# A nanobody against a helical patch on an AbiEii/AbiGii family toxin

The target, a nucleotidyl transferase of the AbiEii/AbiGii toxin family from Pseudomonadota: MARKPAVPDWETLLAQAAILQTEVPGAVLVGGTAAALHAGHRISFDHDHVIRDLGRNYGAAIAALESIAGWRTQRRVRGKLVLGGIHGIDAGLRNQRRSQPLETTSISLKNGAKLRIPTVAEMLRIKAFLVVERNATRDYLDVAALSHHLGLRDSTKALGRMSDLYAQFAGEGGDMLVSLAVKLANPDPYDLTEVDLSEYKGIIAPWNHWHAVQAQCRALAVALLKAAPPASPPGAGKNS

The starting binder, a 112-residue nanobody: EVQLVESGGGLVQAGGSLRLSCVASGITIKGNIMAWYRQPPGNERDWVATITDTDTEYADSVKGRFTVSRDNAKNTLYLQMNSLEPEDTATYYCWDLQAEIWGQGTLVTVSS

Folding the sequences together gives this model.
């Protein structure tokens, strides 16, 4: 009989994340859990960390993870990721794909431990990048909640840096900010028909309604157009 | 082929009015987010107005004087410009966010 995976309370998950960061000092907790810590819009059981330059430090990172009580390595890809569990609860450490360092902050947990996460602005950028690259319902949800939390003016300021920070991921002749605005203007995630927002743990109104997520995303798209006019295509948009 | 063509620009005295049109072909503009931008001579392109299926927004410099609208039956975006000032002198462009295209521009010159 297959054993059902353990699903801890959120405080246990966060405490495990802090322990991981003690053993792997450069690790930053990202993903849905970091977004939830900022915006309070849902509870996520994602235990995903990123670290700069995992390839150079791969052996040391594995040794550090394996020293954590209850850690079991499940999958690893040299220089890119190490996936496992802590007492049967899934956890991961991934190479930071973006070359520039993440903007981070430290939060205090109820047990007094410190946890390093991206700032609100940086978490918004990370999730906005995933909207473009992954196009999943949860990414739109997190962008909507984070941008509402931060406010549209500060959100467009934060997102205005994406063309520079994520230039390496833009397609030939593409602009990450334009790609983002297009996605936000008409959200069409690949898994929309398979996801029920009302079933996300700890979800709060209005984010339990897709229409509210759409409305916030569209408002953000409009704000982006106001703040950063789209660039003309090379050669084609010169209006000769 | 997808195309936006602006028209209606020209020379007008301060205090006057103009109505710009942006005719779309190869796409349907209904439901799209569309915008007007302007580029004053020797300057960067500035945002003027945005229209969605439910809302309009305007730059502070044009609020109360300019009105963006569209006629879905004619597949045409409009910019009604009233109480024109010399500072409104620019080439005006329409843009469709979903189609990711610019029009060719129409020049508006406001004389004092």
């Amino acid at each position: 009989m297959a054993r059902k995976p353990a699903v801890p309370d959120w405080e246990t998950l966060l405490a495990q994340a802090a322990i991981l960061q003690t053993e792997v000092p450069g690790a930053v907790l990202v993903g849905g859990t970091a977004a939830a810590l900022h915006a309070g819009h849902r509870i996520s059981f994602d235990h995903d960390h990123v670290i700069r330059d995992l390839g150079r430090n791969y052996g040391a990172a594995i040794a550090a993870l394996e020293s954590i009580a209850g850690w079991r390595t499940q999958r690893r890809v040299r220089g890119k990721l190490v996936l496992g569990g802590i007492h049967g609860i899934d956890a991961g450490l991934r190479n930071q794909r973006r070359s520039q360092p993440l903007e981070t902050t430290s939060i205090s947990l109820k047990n007094g431990a410190k946890l390093r996460i991206p700032t609100v602005a940086e978490m918004l950028r990370i999730k906005a990048f995933l909207v473009v690259e992954r196009n999943a319902t949860r990414d739109y949800l997190d962008v909507a909640a984070l941008s509402h939390h931060l406010g549209l003016r500060d959100s467009t300021k934060a997102l205005g840096r994406m063309s520079d920070l994520y230039a390496q991921f833009a397609g030939e002749g593409g602009d990450m900010l334009v790609s983002l605005a297009v996605k936000l203007a008409n959200p069409d995630p690949y898994d929309l028909t398979e996801v029920d927002l009302s079933e996300y743990k700890g979800i709060i109104a209005p984010w339990n309604h897709w229409h509210a997520v759409q409305a916030q995303c569209r408002a953000l798209a409009v704000a982006l157009l106001k703040a950063a006019p789209p660039a003309s295509p090379p050669g084609a948009g010169k209006n000769s | 082929e997808v195309q936006l063509v602006e028209s209606g620009g020209g020379l007008v005295q301060a205090g006057g009015s103009l109505r710009l049109s942006c005719v779309a072909s190869g796409i349907t503009i209904k439901g799209n987010i569309m915008a007007w931008y302007r580029q004053p001579p020797g300057n960067e392109r500035d945002w003027v107005a945005t229209i969605t299926d439910t809302d309009t927004e305007y730059a502070d410099s044009v609020k109360g004087r300019f009105t963006v609208s569209r006629d879905n039956a004619k597949n045409t975006l409009y910019l009604q410009m009233n109480s024109l000032e010399p500072e409104d002198t620019a080439t005006y462009y329409c843009w469709d966010l979903q189609a990711e295209i610019w029009g060719q521009g129409t020049l508006v010159t406001v004389s004092s």

The site on the target was built from two helical stretches, one bearing V178, S179, A181, V182 and A185, the other R218, A221, V222, L225 and K226. Loop residues bordered this largely hydrophobic surface, among them G173, N186 and a proline-rich segment from A228 to P233. All structures and effects on binding described here were computed, not measured. Numbering runs sequentially along each chain and follows no antibody scheme.

The starting nanobody used both loops and framework. I33 of CDR1 lay against the target's helices, as did W95, L97 and E100 of CDR3. In the framework, Y37 hydrogen-bonded to the backbone of target L225, W47 rested on target K226, and both Y37 and W102 met the proline-rich segment.

## CDR3 and CDR1 around target A185

The first design, Q98F, seemed to leave predicted affinity for the target lower. Q98 in CDR3 had only grazed target A185 and N186, and with phenylalanine there the complex could not be modelled reliably. Such marginal contacts did not explain the loss. The starting sequence remained the baseline, meaning the best design so far and the one on which the next replacement was made.

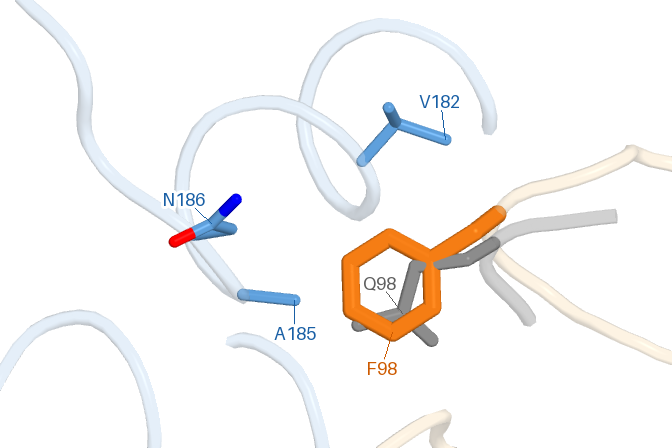
Q98F beside target V182, A185 and N186, with the old side chain in gray, the new one in orange and target residues in blue. In every panel, a dashed line is a polar contact in that particular model; the text counts only contacts that most of the models share.

Relative to the baseline, L97I made the predicted interaction weaker. This CDR3 leucine had bridged the helical stretches, touching target A181, V182 and A185 on one and L225 on the other. The isoleucine variant had no dependable binding pose. Since the two side chains are similar in size and hydrophobicity, the likely problem was shape: isoleucine branches closer to the backbone.

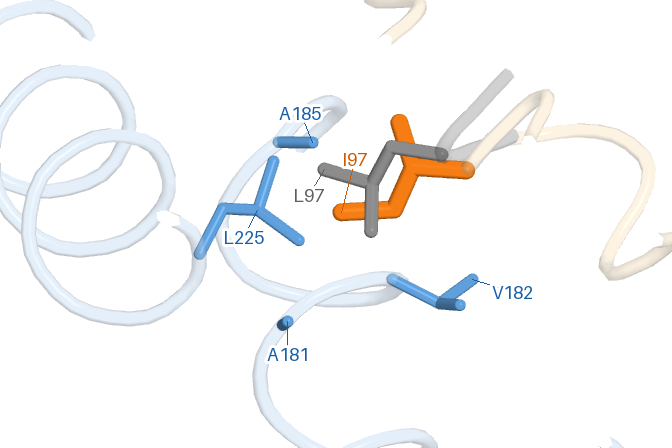
L97I with target A181, V182, A185 and L225.

With I33V built into the binder, the target was expected to find it a looser partner. I33 in CDR1 had leaned on target A185, R218 and V222, whereas the valine variant could not be placed with confidence. Valine is one carbon smaller and may have fallen short of that surface. The baseline stayed as it was.

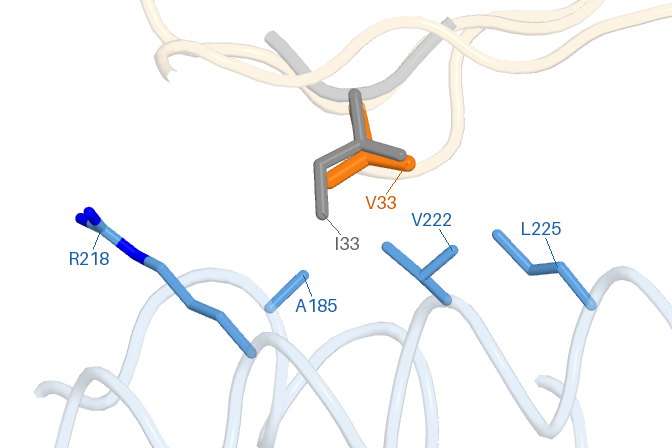
I33V with target A185, R218, V222 and L225.

## CDR2 and the hydrophobic centre

As far as predicted binding went, T50I was strongly beneficial. T50 in CDR2 had scarcely reached target V222, while isoleucine packed against it. Trading a hydroxyl for a longer hydrocarbon branch probably let the binder cover that valine without burying a polar group. This design became the baseline, and I50 was carried forward.

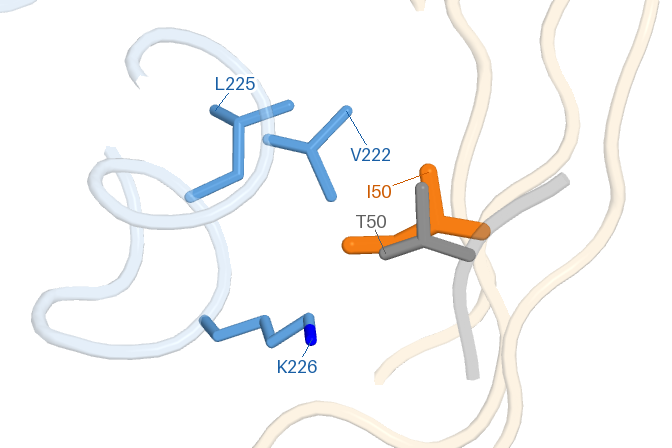
T50I with target V222, L225 and K226.

The I50Y+E57V variant was predicted to bind far worse. Both replacements fell in CDR2, where I50 had covered target V222 and E57 had formed a salt bridge with target K226. No trustworthy pose emerged. Tyrosine may have been too bulky, and valine could not pair with a lysine's charge, but the effects could not be separated.

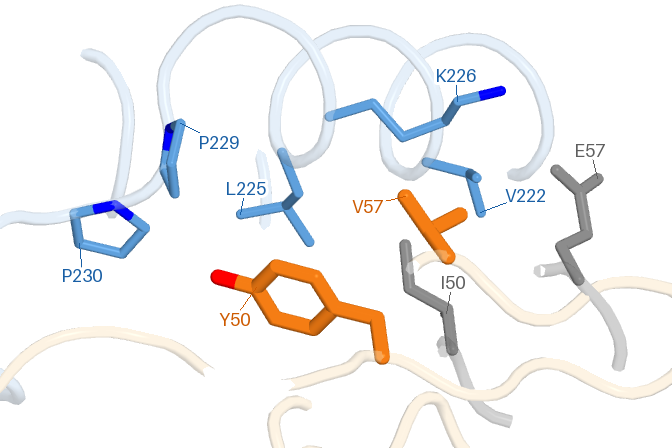
I50Y+E57V with target V222, L225, K226, P229 and P230.

For L97M, the computed verdict was a loss. In the current baseline this CDR3 leucine touched target A181, V182 and L225. Methionine kept L225 but exchanged the others for A185, and binder E100 lost its contact with target V178. As with isoleucine, hydrophobicity alone did not suffice, and leucine's shape apparently suited the surface around target A181 and V182 better.

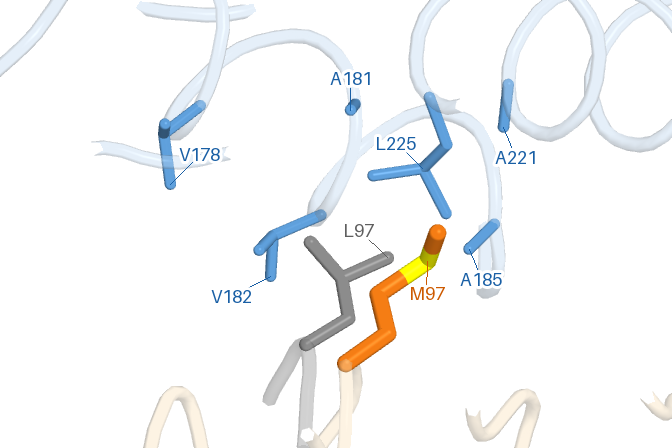
L97M among target V178, A181, V182, A185, A221 and L225.

I33V+E57K appeared to leave modelled affinity much lower. In the baseline, I33 of CDR1 rested on target A185 and E57 of CDR2 paired with target K226; the variant's placement was too uncertain to assign contacts. Lysine at position 57 would have set a positive charge near another, a plausible penalty. However, I33V had already fared poorly alone, so the charge reversal could not take all the blame.

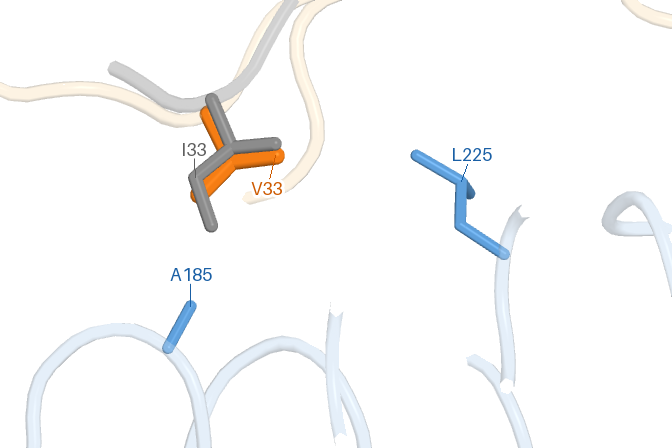
The I33V replacement with target A185 and L225.

Compared with the baseline, I50E made the computed interaction far weaker. The isoleucine's contact with target V222 gave way to a complex with no reliable arrangement. A carboxylate is costly to strip of water, and a valine offers it no compensating partner, which probably accounted for the result.

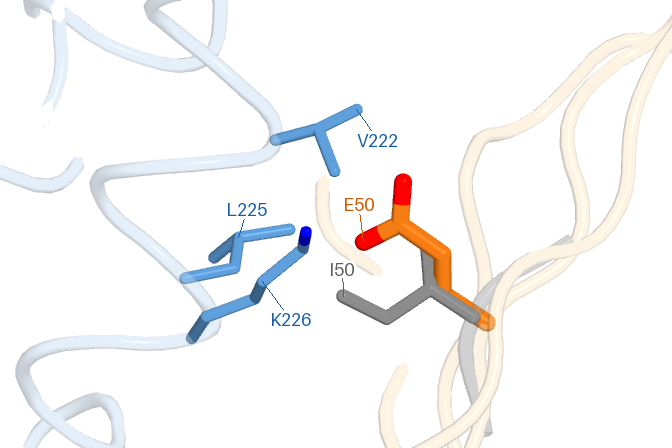
I50E, laid onto the earlier design's pose, with target V222, L225 and K226.

Carrying I50D, the binder was predicted to be a much looser partner. Again no convincing pose replaced the one in which I50 met target V222. Aspartate holds the same charge as glutamate on a shorter side chain, so shortening the acid offered no rescue. The series suggested that position 50 needed a moderately sized nonpolar residue, and the baseline kept its isoleucine.

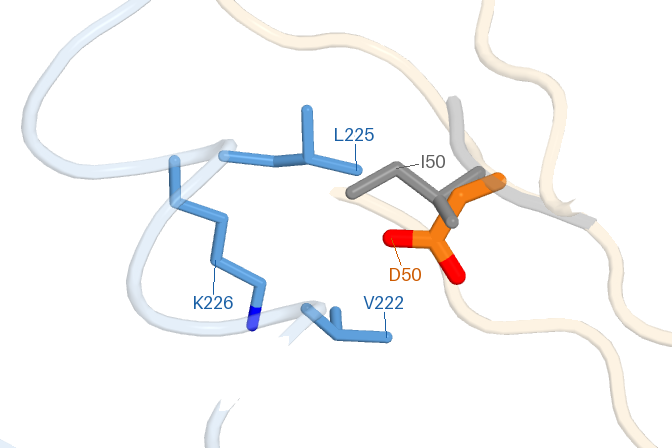
I50D with target V222, L225 and K226.

## CDR3 near target V178

For predicted binding, E100R was highly beneficial. The CDR3 glutamate had simply rested against target V178. Arginine lay along target V178, S179 and V182 and hydrogen-bonded to both S179 and the backbone of G173, while the nanobody shifted on the site. Its long aliphatic stem and hydrogen-donating tip seemed well matched to a place where hydrophobic helix met polar groups. R100 joined I50 in the new baseline.

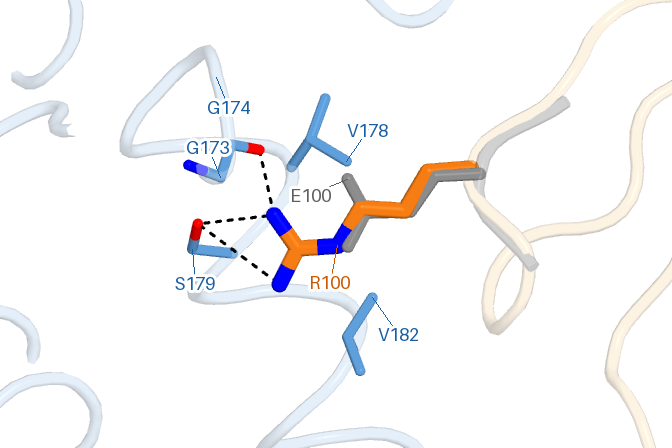
E100R with target G173, G174, V178, S179 and V182.

The R100N variant bound far worse in the prediction. Asparagine retained only the contact with target V178, giving up the hydrogen bonds and the rest of the packing. The pose moved, with binder W95 gaining target L225 and binder E57 no longer packing against target K226. Asparagine can donate hydrogen bonds too, so what it lacked was probably reach, and perhaps charge. R100 stayed.

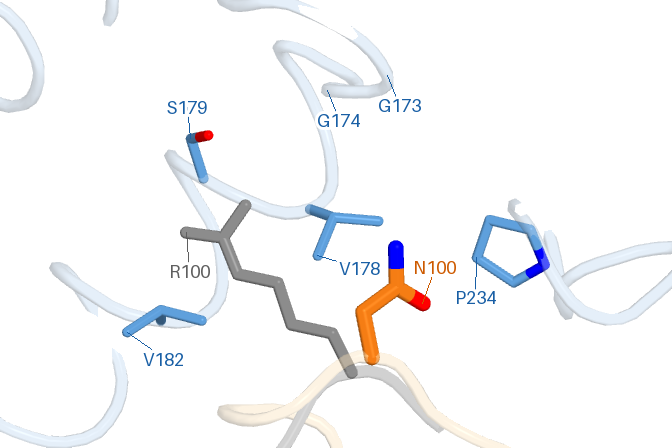
R100N with target G173, G174, V178, S179, V182 and P234.

## CDR1 across the helices

Next came N32D+I33M in CDR1, and the computed verdict was a gain. Neither asparagine nor aspartate at position 32 made a consistent contact with the target. At position 33, isoleucine had touched only target A185, whereas methionine also reached A221, V222 and L225. Nearby packing rearranged: binder I50 traded target K226 for L225, and binder L97 let go of L225.

The contacts pointed to the longer, more flexible methionine as the likelier contributor, but neither replacement was tried alone. Both were carried into the baseline.

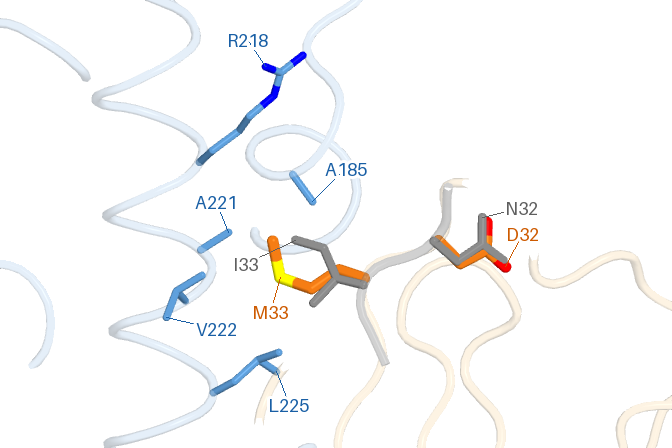
N32D+I33M with target A185, R218, A221, V222 and L225.

## CDR3 between helix and loops

R100F seemed to leave predicted affinity far lower. Where arginine had packed along target V178, S179 and V182 and bonded to G173 and S179, phenylalanine yielded no well-defined complex. Its ring offered hydrophobic surface but could not supply those hydrogen bonds. Taken with glutamate and asparagine, it suggested that this position needed length and a donor group together.

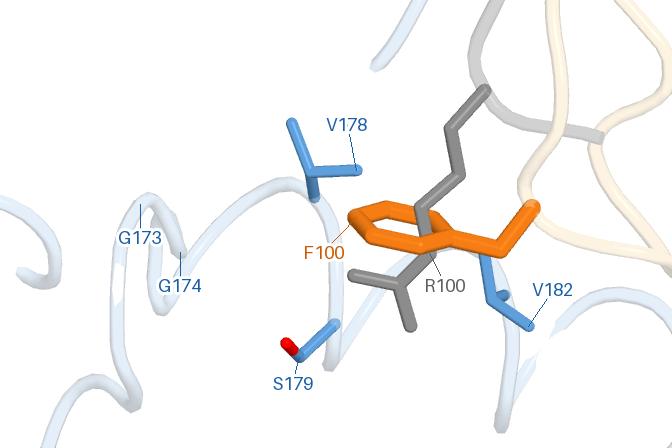
R100F with target G173, G174, V178, S179 and V182.

Relative to the baseline, W95Y+L97A made the modelled interaction weaker. In CDR3, W95 had spanned target V178 and P230, and tyrosine kept only P230. L97 had covered target A181 and V182, and alanine merely brushed V178 and V182. Elsewhere, binder E57 lost its packing against target K226, and binder R100 lost target V182.

Binder M33 picked up target A181, and binder D55 formed a salt bridge with target R218, but these did not make up the difference. Shrinking both side chains probably left the interface underfilled, though the share of each was unknown. Neither was kept.

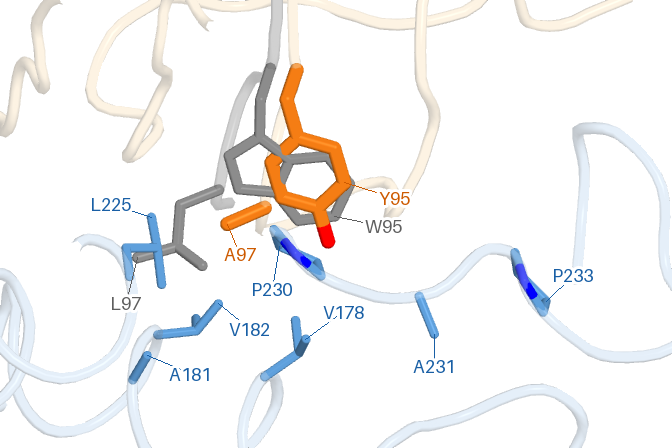
W95Y+L97A with target V178, A181, V182, L225, P230, A231 and P233.

## The whole interface

The best design carried N32D+I33M+T50I+E100R. It was predicted to bind far better than the starting nanobody, and its interface was modelled with confidence.

Its sequence: EVQLVESGGGLVQAGGSLRLSCVASGITIKGDMMAWYRQPPGNERDWVAIITDTDTEYADSVKGRFTVSRDNAKNTLYLQMNSLEPEDTATYYCWDLQARIWGQGTLVTVSS

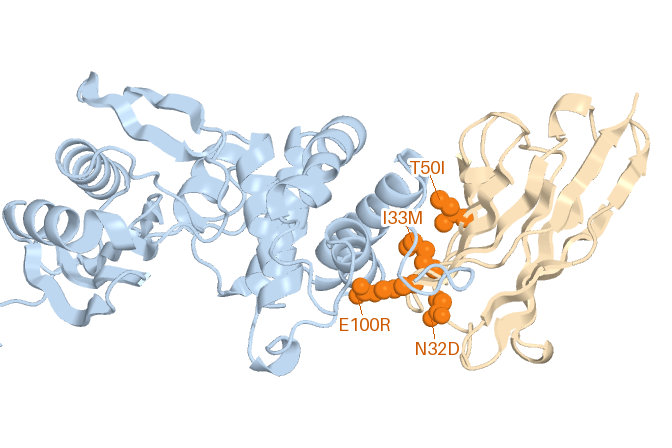
The final complex, with the target in pale blue, the binder in pale orange and side chains that differ from the start as orange spheres.

The predictions favored a binder that covered the target's helices with closely fitting hydrophobic side chains. That meant isoleucine at 50 against target V222 and L225, leucine at 97 against A181 and V182, and tryptophan at 95 between V178 and P230. Methionine at 33, tested only alongside D32, linked target A185 to A221, V222 and L225.

Around this centre, they favored arginine at 100, reaching target G173 and S179. The best design also retained glutamate at 57 opposite target K226, although that position was never varied alone. Untested framework residues completed the interface: Y37 bonded to the backbone of target L225, W47 lay on target K226, and Y37, R45 and W102 met the proline-rich segment.

The predictions argued against acids at binder position 50, valine at 33, phenylalanine at 98, even conservative replacements of L97, and acidic, short or aromatic residues at 100. Paired replacements that removed E57, or shrank W95 and L97 together, were also disfavored. In these models, the target preferred nonpolar side chains of suitable length and shape in the middle, with polar ones long enough to find partners at the rim.